The starting design is a 125-residue nanobody (VHH) modelled against a bacterial RNA-binding protein, or possibly one domain of it. All structures and outcomes here are computed predictions, untested by experiment.

Target sequence: MKAEPIAKTLEAVFHQICSSQKNQQQVIYEILNSELDEKESRHIQPWDFKDKVLTLRVDSPARMYSLNLKKAKLLKVLQEKAGKDIISEIRLRIGPVKQS

Starting nanobody: QVQLVESGGGLVQAGGSLRLACIASGRTSDIYYMAWFRQAPGKEREFVAAIAWLVGTTYYGESVKGRFTISRDNAKNTVYLQMNRLKPEDTAVYFCAAQVNYSGIPLRPELYDFWGQGTQVTVSS

The predicted pose of the binder on its target:
């Protein structure tokens, strides 16, 4: 697996890096991107991250349905990599996504 | 504003190695991704590699995977591209790019906000 040694070190570094809300937002967005493939990412955009809630904007109802099916797994991965106290919820909203 | 300055380009024989560096200055605290793209004469700009600035996740174009390595030094605001086993088809101008407005997975040039002037890499046979 591509990032195994980095993942172990990353957990420790995340707690140091994520001291500010801006850094927490950026870390969450970077982790999200690492969990999406290129096709998915063209239709999903993180819109906001605050109060431990990541809001994703999705460009169609069909893609929202697909993402809802994997939302719990995605949340678990984000919690594992960023820290359990950093993110508690993913919310989905229909809206425009910047073109890839 | 972010300014990017590439260095390390040059002439190298096929099979050789070269290391590019890109130093970012200005409002670098907003950088999400740093990347390398390349453009050969008469061709479209091609994605080479990218790195997530805080987390360090790396992405590679298919033509360079296994031969090129992107890395960063956040303290120096610098990203590097180690290019091994170079081939004549790697000949191109290599551009450093920075994404400061988050816009998705960083594989296309339209997703990058700031660009360096480029450094020439020439691989002779």
């Amino acid at each position: 697996m591509k990032a195994e040694p980095i993942a172990k070190t990353l957990e420790a570094v995340f707690h140091q890096i994520c001291s500010s809300q801006k850094n927490q937002q950026q870390v969450i967005y970077e982790i999200l991107n690492s969990e999406l493939d290129e096709k998915e990412s063209r239709h999903i955009q993180p819109w906001d991250f605050k109060d431990k809630v990541l809001t994703l904007r999705v460009d169609s109802p069909a893609r929202m349905y697909s993402l809802n099916l994997k939302k719990a797994k995605l949340l678990k991965v984000l919690q594992e990599k960023a820290g359990k106290d950093i993110i508690s919820e993913i919310r989905l909203r229909i809206g425009p996504v910047k073109q890839s | 504003q972010v300014q990017l300055v590439e260095s390390g380009g040059g002439l190298v024989q096929a099979g050789g190695s070269l290391r590019l560096a890109c130093i970012a200055s200005g409002r670098t605290s907003d950088i999400y991704y740093m990347a390398w793209f390349r453009q050969a004469p008469g061709k479209e700009r091609e994605f080479v590699a990218a790195i997530a600035w805080l987390v360090g996740t790396t992405y590679y174009g298919e033509s360079v995977k296994g031969r090129f390595t992107i890395s960063r030094d956040n303290a120096k605001n610098t990203v590097y591209l180690q290019m091994n086993r170079l081939k004549p088809e790697d000949t191109a101008v290599y551009f450093c790019a920075a994404q400061v407005n988050y816009s998705g997975i960083p594989l296309r040039p339209e997703l990058y906000d700031f660009w360096g002037q480029g450094t020439q890499v020439t691989v002779s046979s």

Residues are numbered sequentially along each chain, without an antibody numbering scheme. All three binding loops meet a mostly helical face of the target. In CDR1, Asp30 forms a salt bridge with target Lys22, Tyr32 rests against target Gln26 and Tyr29, and Tyr33 hydrogen-bonds to target Asn33. CDR2 directs backbone hydrogen bonds at target Glu30, while its Leu54 and Val55 cover a hydrophobic patch around target Val27. CDR3 extends from target Tyr29 and Asn33 toward Glu38 and Ser41. Each mutant is compared with the working design, the best one so far.

What happens with arginine in place of Ser103, in the nanobody's CDR3?

Result: The mutant outperforms the starting design in silico and becomes the working design. Serine only grazes target Lys98, and arginine only grazes target Gln99, so the contacts do not explain the gain.

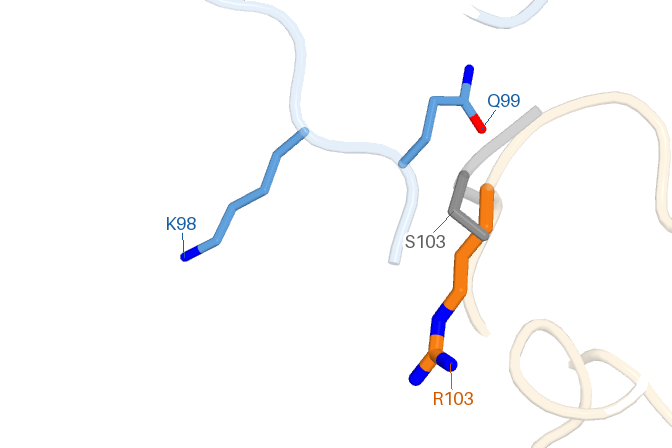
Arginine (orange) in place of Ser103 (gray), with target Lys98 and Gln99 in blue. Each close-up shows one of several predicted models, with close polar atoms joined by dashes; the text counts only contacts that most of the models share.

How does the nanobody fare with arginine in place of Tyr33, in CDR1?

Result: The modelled interface deteriorates sharply. Tyrosine hydrogen-bonds to target Asn33, whereas the mutant has no reliable pose. Arginine can also donate hydrogen bonds, but its flexible, charged chain may be a poor substitute for a rigid ring.

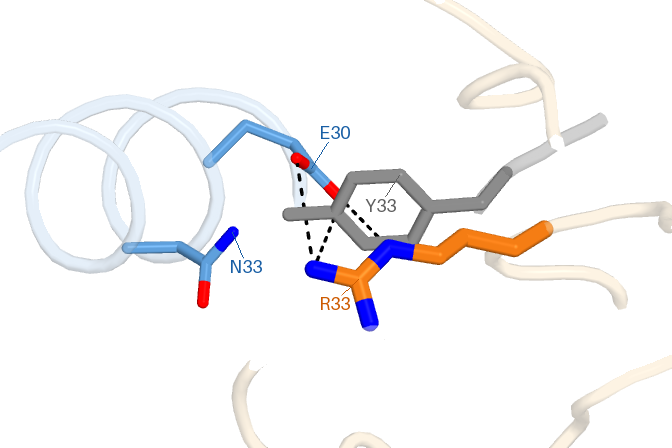
Arginine in place of Tyr33, with target Glu30 and Asn33.

What about threonine in place of Tyr59, in CDR2?

Result: This mutant underperforms by a wide margin in silico. Tyrosine just brushes target Asn33 and Ser34, while the shorter threonine makes no lasting contact. The nanobody's Ile105 also loses its packing against target Leu36, suggesting that the ring helps support neighbouring parts of the interface.

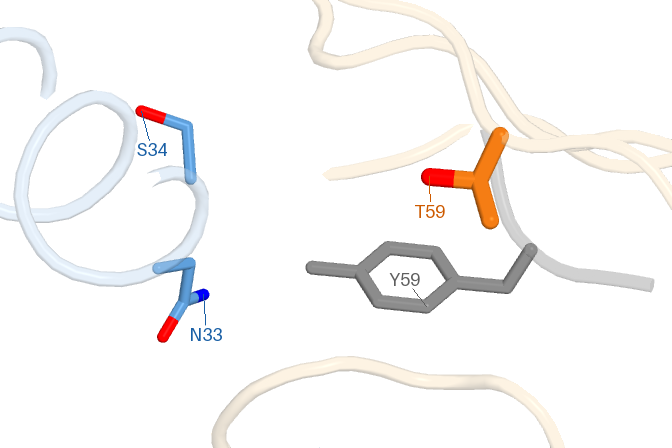
Threonine in place of Tyr59, with target Asn33 and Ser34.

What is the effect of histidine in place of Arg108, in CDR3?

Result: The modelled interface deteriorates. In the working design, arginine forms a salt bridge with target Glu38 and lies against target Arg42, despite their like charges. Histidine makes only a hydrogen bond to Glu38, and the nanobody's Tyr32 loses contact with target Tyr29. The salt bridge seems to be worth more than relief from the nearby positive charge.

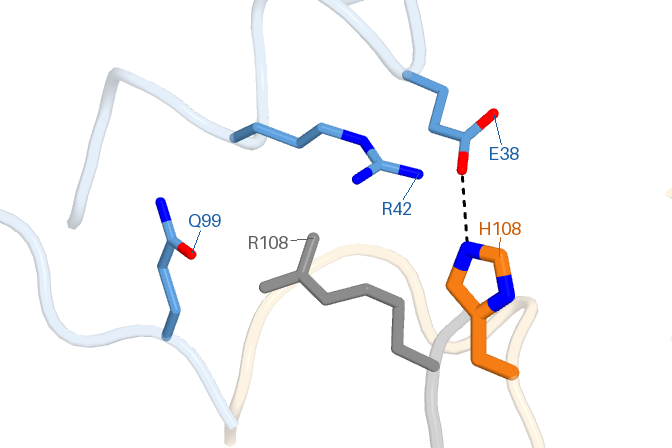
Histidine in place of Arg108, with target Glu38, Arg42 and Gln99.

What does asparagine in place of the nanobody's Tyr33 do?

Result: The mutant falls far short of the working design in silico. Its placement is uncertain, so tyrosine's hydrogen bond to target Asn33 has no dependable counterpart. With both a long and a short polar replacement faring badly, the ring's shape probably matters as well as its hydroxyl.

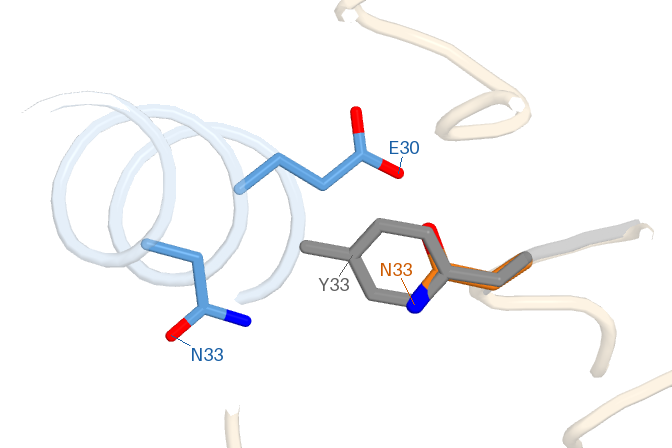
Asparagine in place of Tyr33, laid onto the earlier design's pose, with target Glu30 and Asn33.

How does arginine in place of Leu54, in CDR2, compare?

Result: There is a steep deterioration in the modelled interface. Leucine packs against target Asn23, Gln26 and Val27. Arginine keeps the backbone bond to target Glu30 and hydrogen-bonds to Asn23 and Gln26, but gives up Val27. Elsewhere, the nanobody's Ser29 gains a backbone bond to Gln26, while its Arg108 loses the salt bridge with target Glu38. The added polar bonds apparently cannot make up for the lost hydrophobic fit and charge pairing.

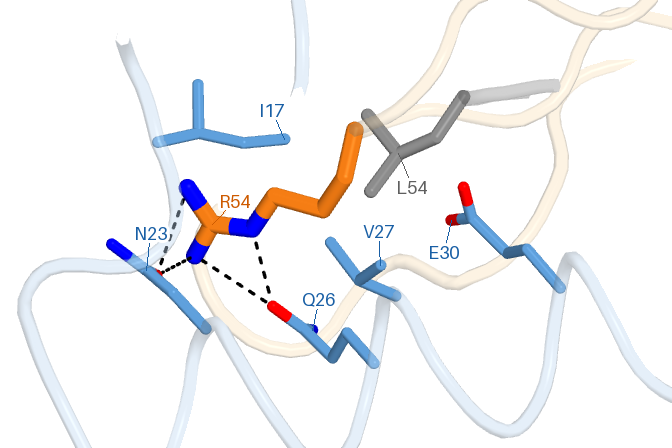
Arginine in place of Leu54, with target Ile17, Asn23, Gln26, Val27 and Glu30.

What follows from serine in place of Trp53, also in CDR2?

Result: The mutant performs about the same in silico, and the working design stays. Both residues hydrogen-bond to target Glu30 through the backbone, which may be why the large indole ring can go with so little effect.

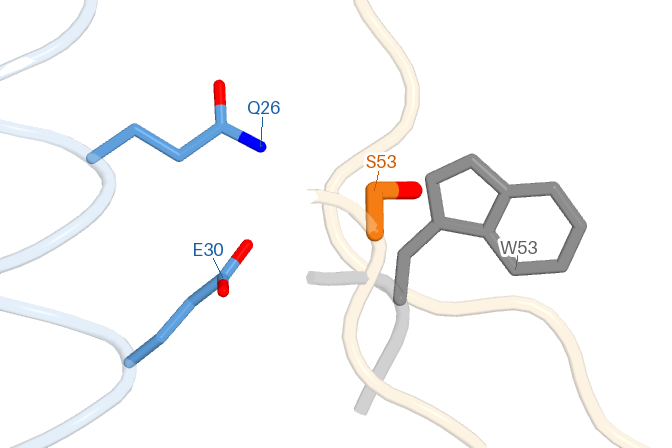
Serine in place of Trp53, with target Gln26 and Glu30.

What happens with arginine in place of Ile105, in CDR3?

Result: The modelled interface improves, and this replacement joins Arg103 in the working design. Isoleucine packs against target Asn33, Leu36, Asp37 and Ser41. Arginine retains most of that packing, hydrogen-bonds to the backbone of Asn33 and Leu36, and forms a salt bridge with target Glu38. The nanobody's Tyr59 also gains a hydrogen bond to the backbone of target Ser34. An acidic neighbourhood with accessible backbone oxygens plausibly suits a long, positive hydrogen-bond donor.

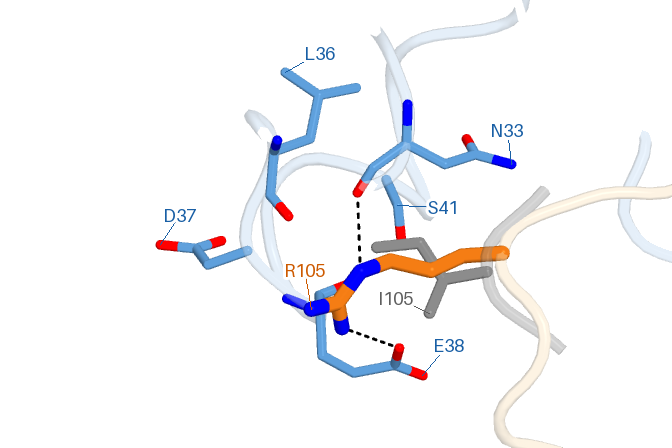
Arginine in place of Ile105, with target Asn33, Leu36, Asp37, Glu38 and Ser41.

How does the design respond to serine in place of Ala52, in CDR2?

Result: It underperforms severely in silico. Alanine sits against target Glu30, and with serine the model finds no trustworthy pose. There may be too little room here for even an added hydroxyl.

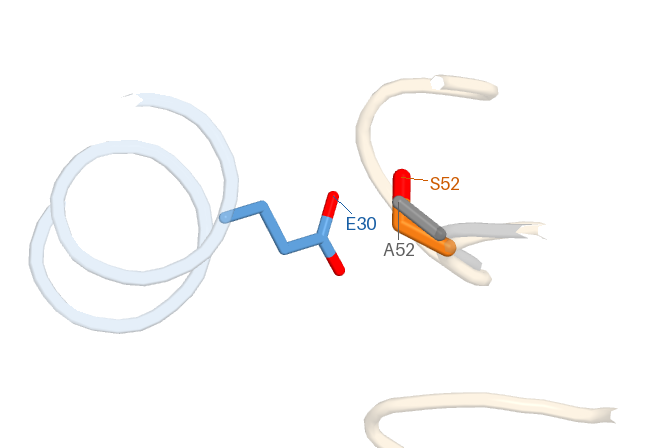
Serine in place of Ala52, laid onto the earlier design's pose, with target Glu30.

What about serine in place of Leu107, in CDR3?

Result: The modelled interface deteriorates greatly. Leucine makes only glancing contact with target Glu38, and serine has no consistent partner. Over in CDR2, Val55 loses its packing against target Ile31, and Tyr59 loses its bond to target Ser34. Leucine may help hold the loops in shape, since its direct contact seems too small to explain the drop.

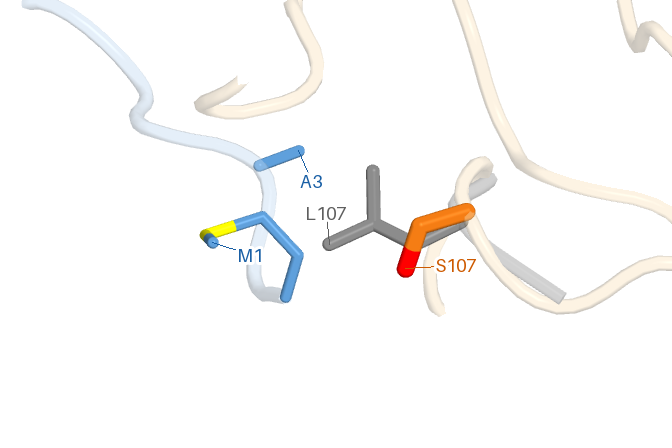
Serine in place of Leu107, with the old binder laid onto the new pose and target Met1 and Ala3 drawn.

What is the effect of lysine in place of the nanobody's Arg103?

Result: The mutant heavily underperforms the working design in silico. Arginine grazes target Gln99, and lysine grazes target Gln45 and Ser100. Larger changes lie elsewhere. The nanobody's Tyr32 and Tyr33 gain hydrogen bonds to target Glu30, and Tyr32 another to target Gln26. However, its Ile31 and Trp53 lose their backbone bonds to Gln26 and Glu30 respectively, and Leu54 leaves target Asn23. Positive charge alone appears insufficient at this position.

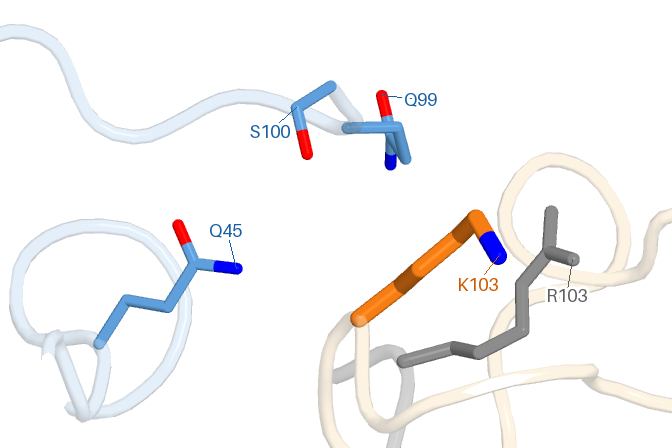
Lysine in place of Arg103, with target Gln45, Gln99 and Ser100.

And what of glutamate in place of Arg103?

Result: Again the modelled interface deteriorates sharply. Glutamate trades the light touch on target Gln99 for packing and a salt bridge with target Lys98, but the pose shifts. The nanobody's Tyr32 and Tyr33 gain bonds to target Gln26 and Glu30, while its Ile31 and Trp53 lose theirs and Leu54 comes off target Val27. A salt bridge at the edge probably cannot offset a disturbed centre.

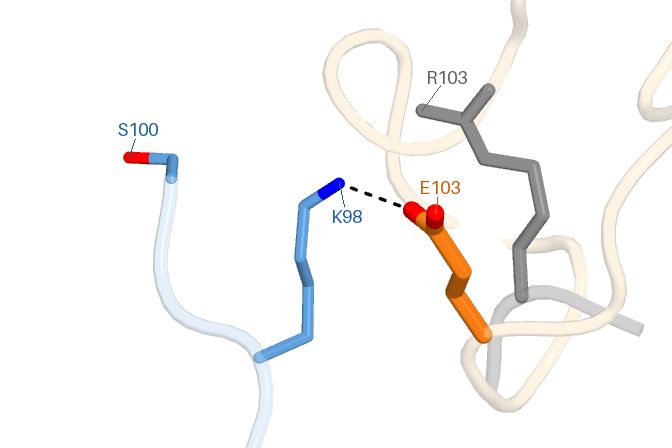
Glutamate in place of Arg103, with target Lys98 and Ser100.

How does asparagine in place of Tyr32, in CDR1, fare?

Result: This mutant underperforms drastically in silico. Tyrosine lies against target Gln26 and Tyr29, whereas the mutant cannot be placed with confidence. A small amide probably cannot supply the broad surface that the ring offers this helix.

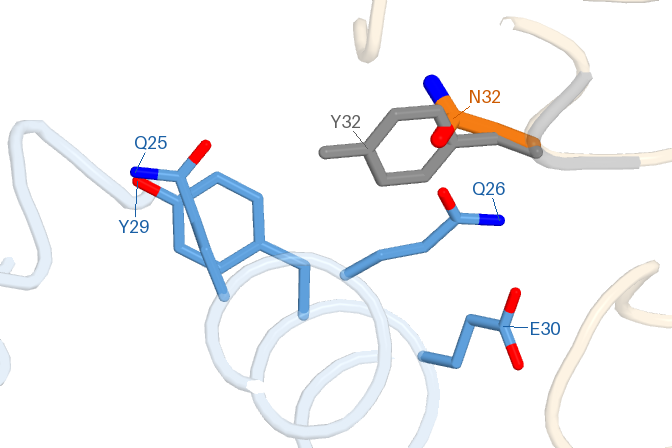
Asparagine in place of Tyr32, laid onto the earlier design's pose, with target Gln25, Gln26, Tyr29 and Glu30.

What does tyrosine in place of the nanobody's Arg103 do?

Result: The modelled interface suffers a large deterioration. Where arginine brushes target Gln99, tyrosine packs against target Lys98, and the nanobody shifts. Its Tyr32 and Tyr33 again gain bonds to target Gln26 and Glu30. But Asp30 loses its salt bridge with target Lys22, Ile31 its backbone bond to Gln26, and Tyr32 its packing there. Arginine may favor the original pose indirectly, although its own contacts do not show how.

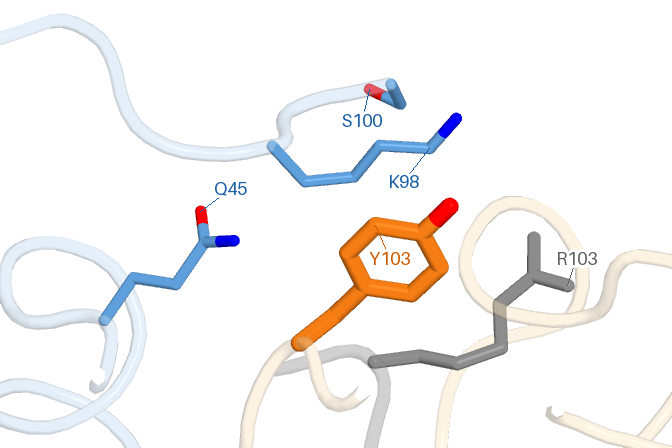
Tyrosine in place of Arg103, with target Gln45, Lys98 and Ser100.

What happens with phenylalanine in place of the nanobody's Tyr32?

Result: In silico, the mutant underperforms by a long way. Phenylalanine keeps the packing against target Gln26 and Tyr29 and adds a backbone bond to Gln26, while the nanobody's Tyr33 and Tyr59 gain bonds to target Glu30. Yet its Ile31 and Trp53 lose their backbone bonds, and Leu54 loses target Val27. Together with the asparagine mutant, this suggests that both ring and hydroxyl matter, though no direct contact accounts for the hydroxyl's role.

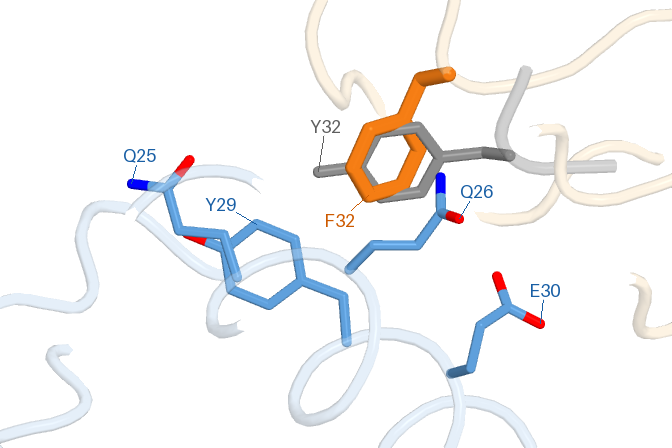
Phenylalanine in place of Tyr32, with target Gln25, Gln26, Tyr29 and Glu30.

How does threonine in place of Val55, in CDR2, compare?

Result: The mutant outperforms the working design in silico and succeeds it. Valine packs against target Val27, Glu30 and Ile31 and makes a backbone bond to Glu30. Threonine keeps that bond, packs against target Phe14, Val27 and Glu30, and adds a side-chain hydrogen bond to Glu30. Its similar branched shape probably preserves the fit while presenting a hydroxyl to the carboxylate.

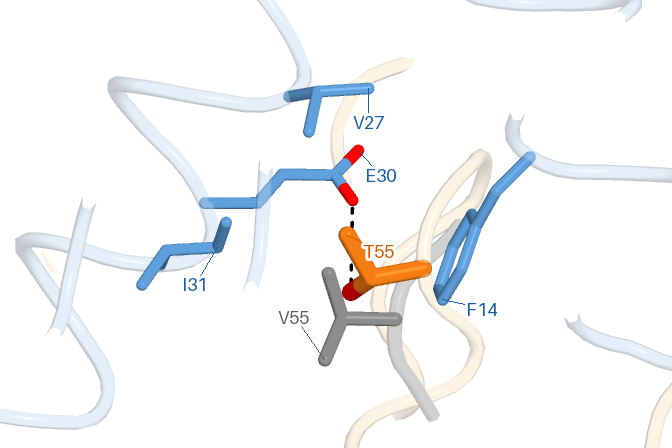
Threonine in place of Val55, with target Phe14, Val27, Glu30 and Ile31.

The best design overall carries arginine in place of Ser103, arginine in place of Ile105 and threonine in place of Val55. It far outperforms the starting design in silico, and its interface is predicted with confidence.

Final nanobody: QVQLVESGGGLVQAGGSLRLACIASGRTSDIYYMAWFRQAPGKEREFVAAIAWLTGTTYYGESVKGRFTISRDNAKNTVYLQMNRLKPEDTAVYFCAAQVNYRGRPLRPELYDFWGQGTQVTVSS

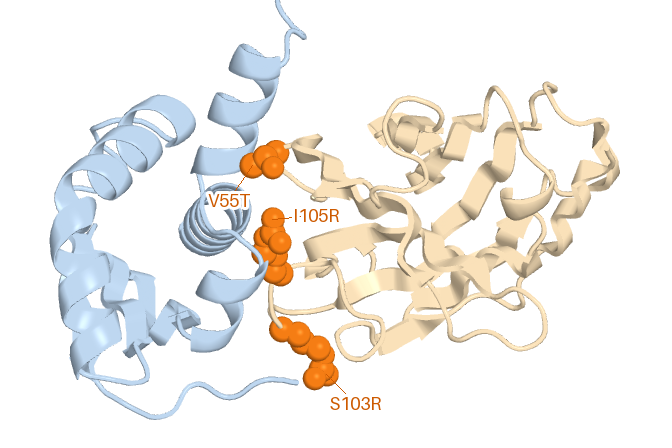
The final complex, with the target pale blue, the binder pale orange and the side chains that differ from the start as orange spheres.

For this target, the predictions favor a binder anchored on the helix bearing Gln26, Val27, Tyr29, Glu30 and Asn33. On the nanobody, that means tyrosines at 32 and 33, a small alanine at 52, hydrophobic leucine at 54 and threonine at 55. Position 53 contributes through its backbone and tolerates serine. Arginines at 105 and 108 suit target Glu38, while Asp30 and Tyr102, never varied, supply a salt bridge and aromatic packing respectively. The predictions also favor keeping Tyr59, Arg103 and Leu107 despite their sparse contacts. They argue against replacing the CDR1 tyrosines, adding a hydroxyl at 52, placing a positive charge at 54, or gaining peripheral contacts at the cost of the backbone bonds to target Gln26 and Glu30.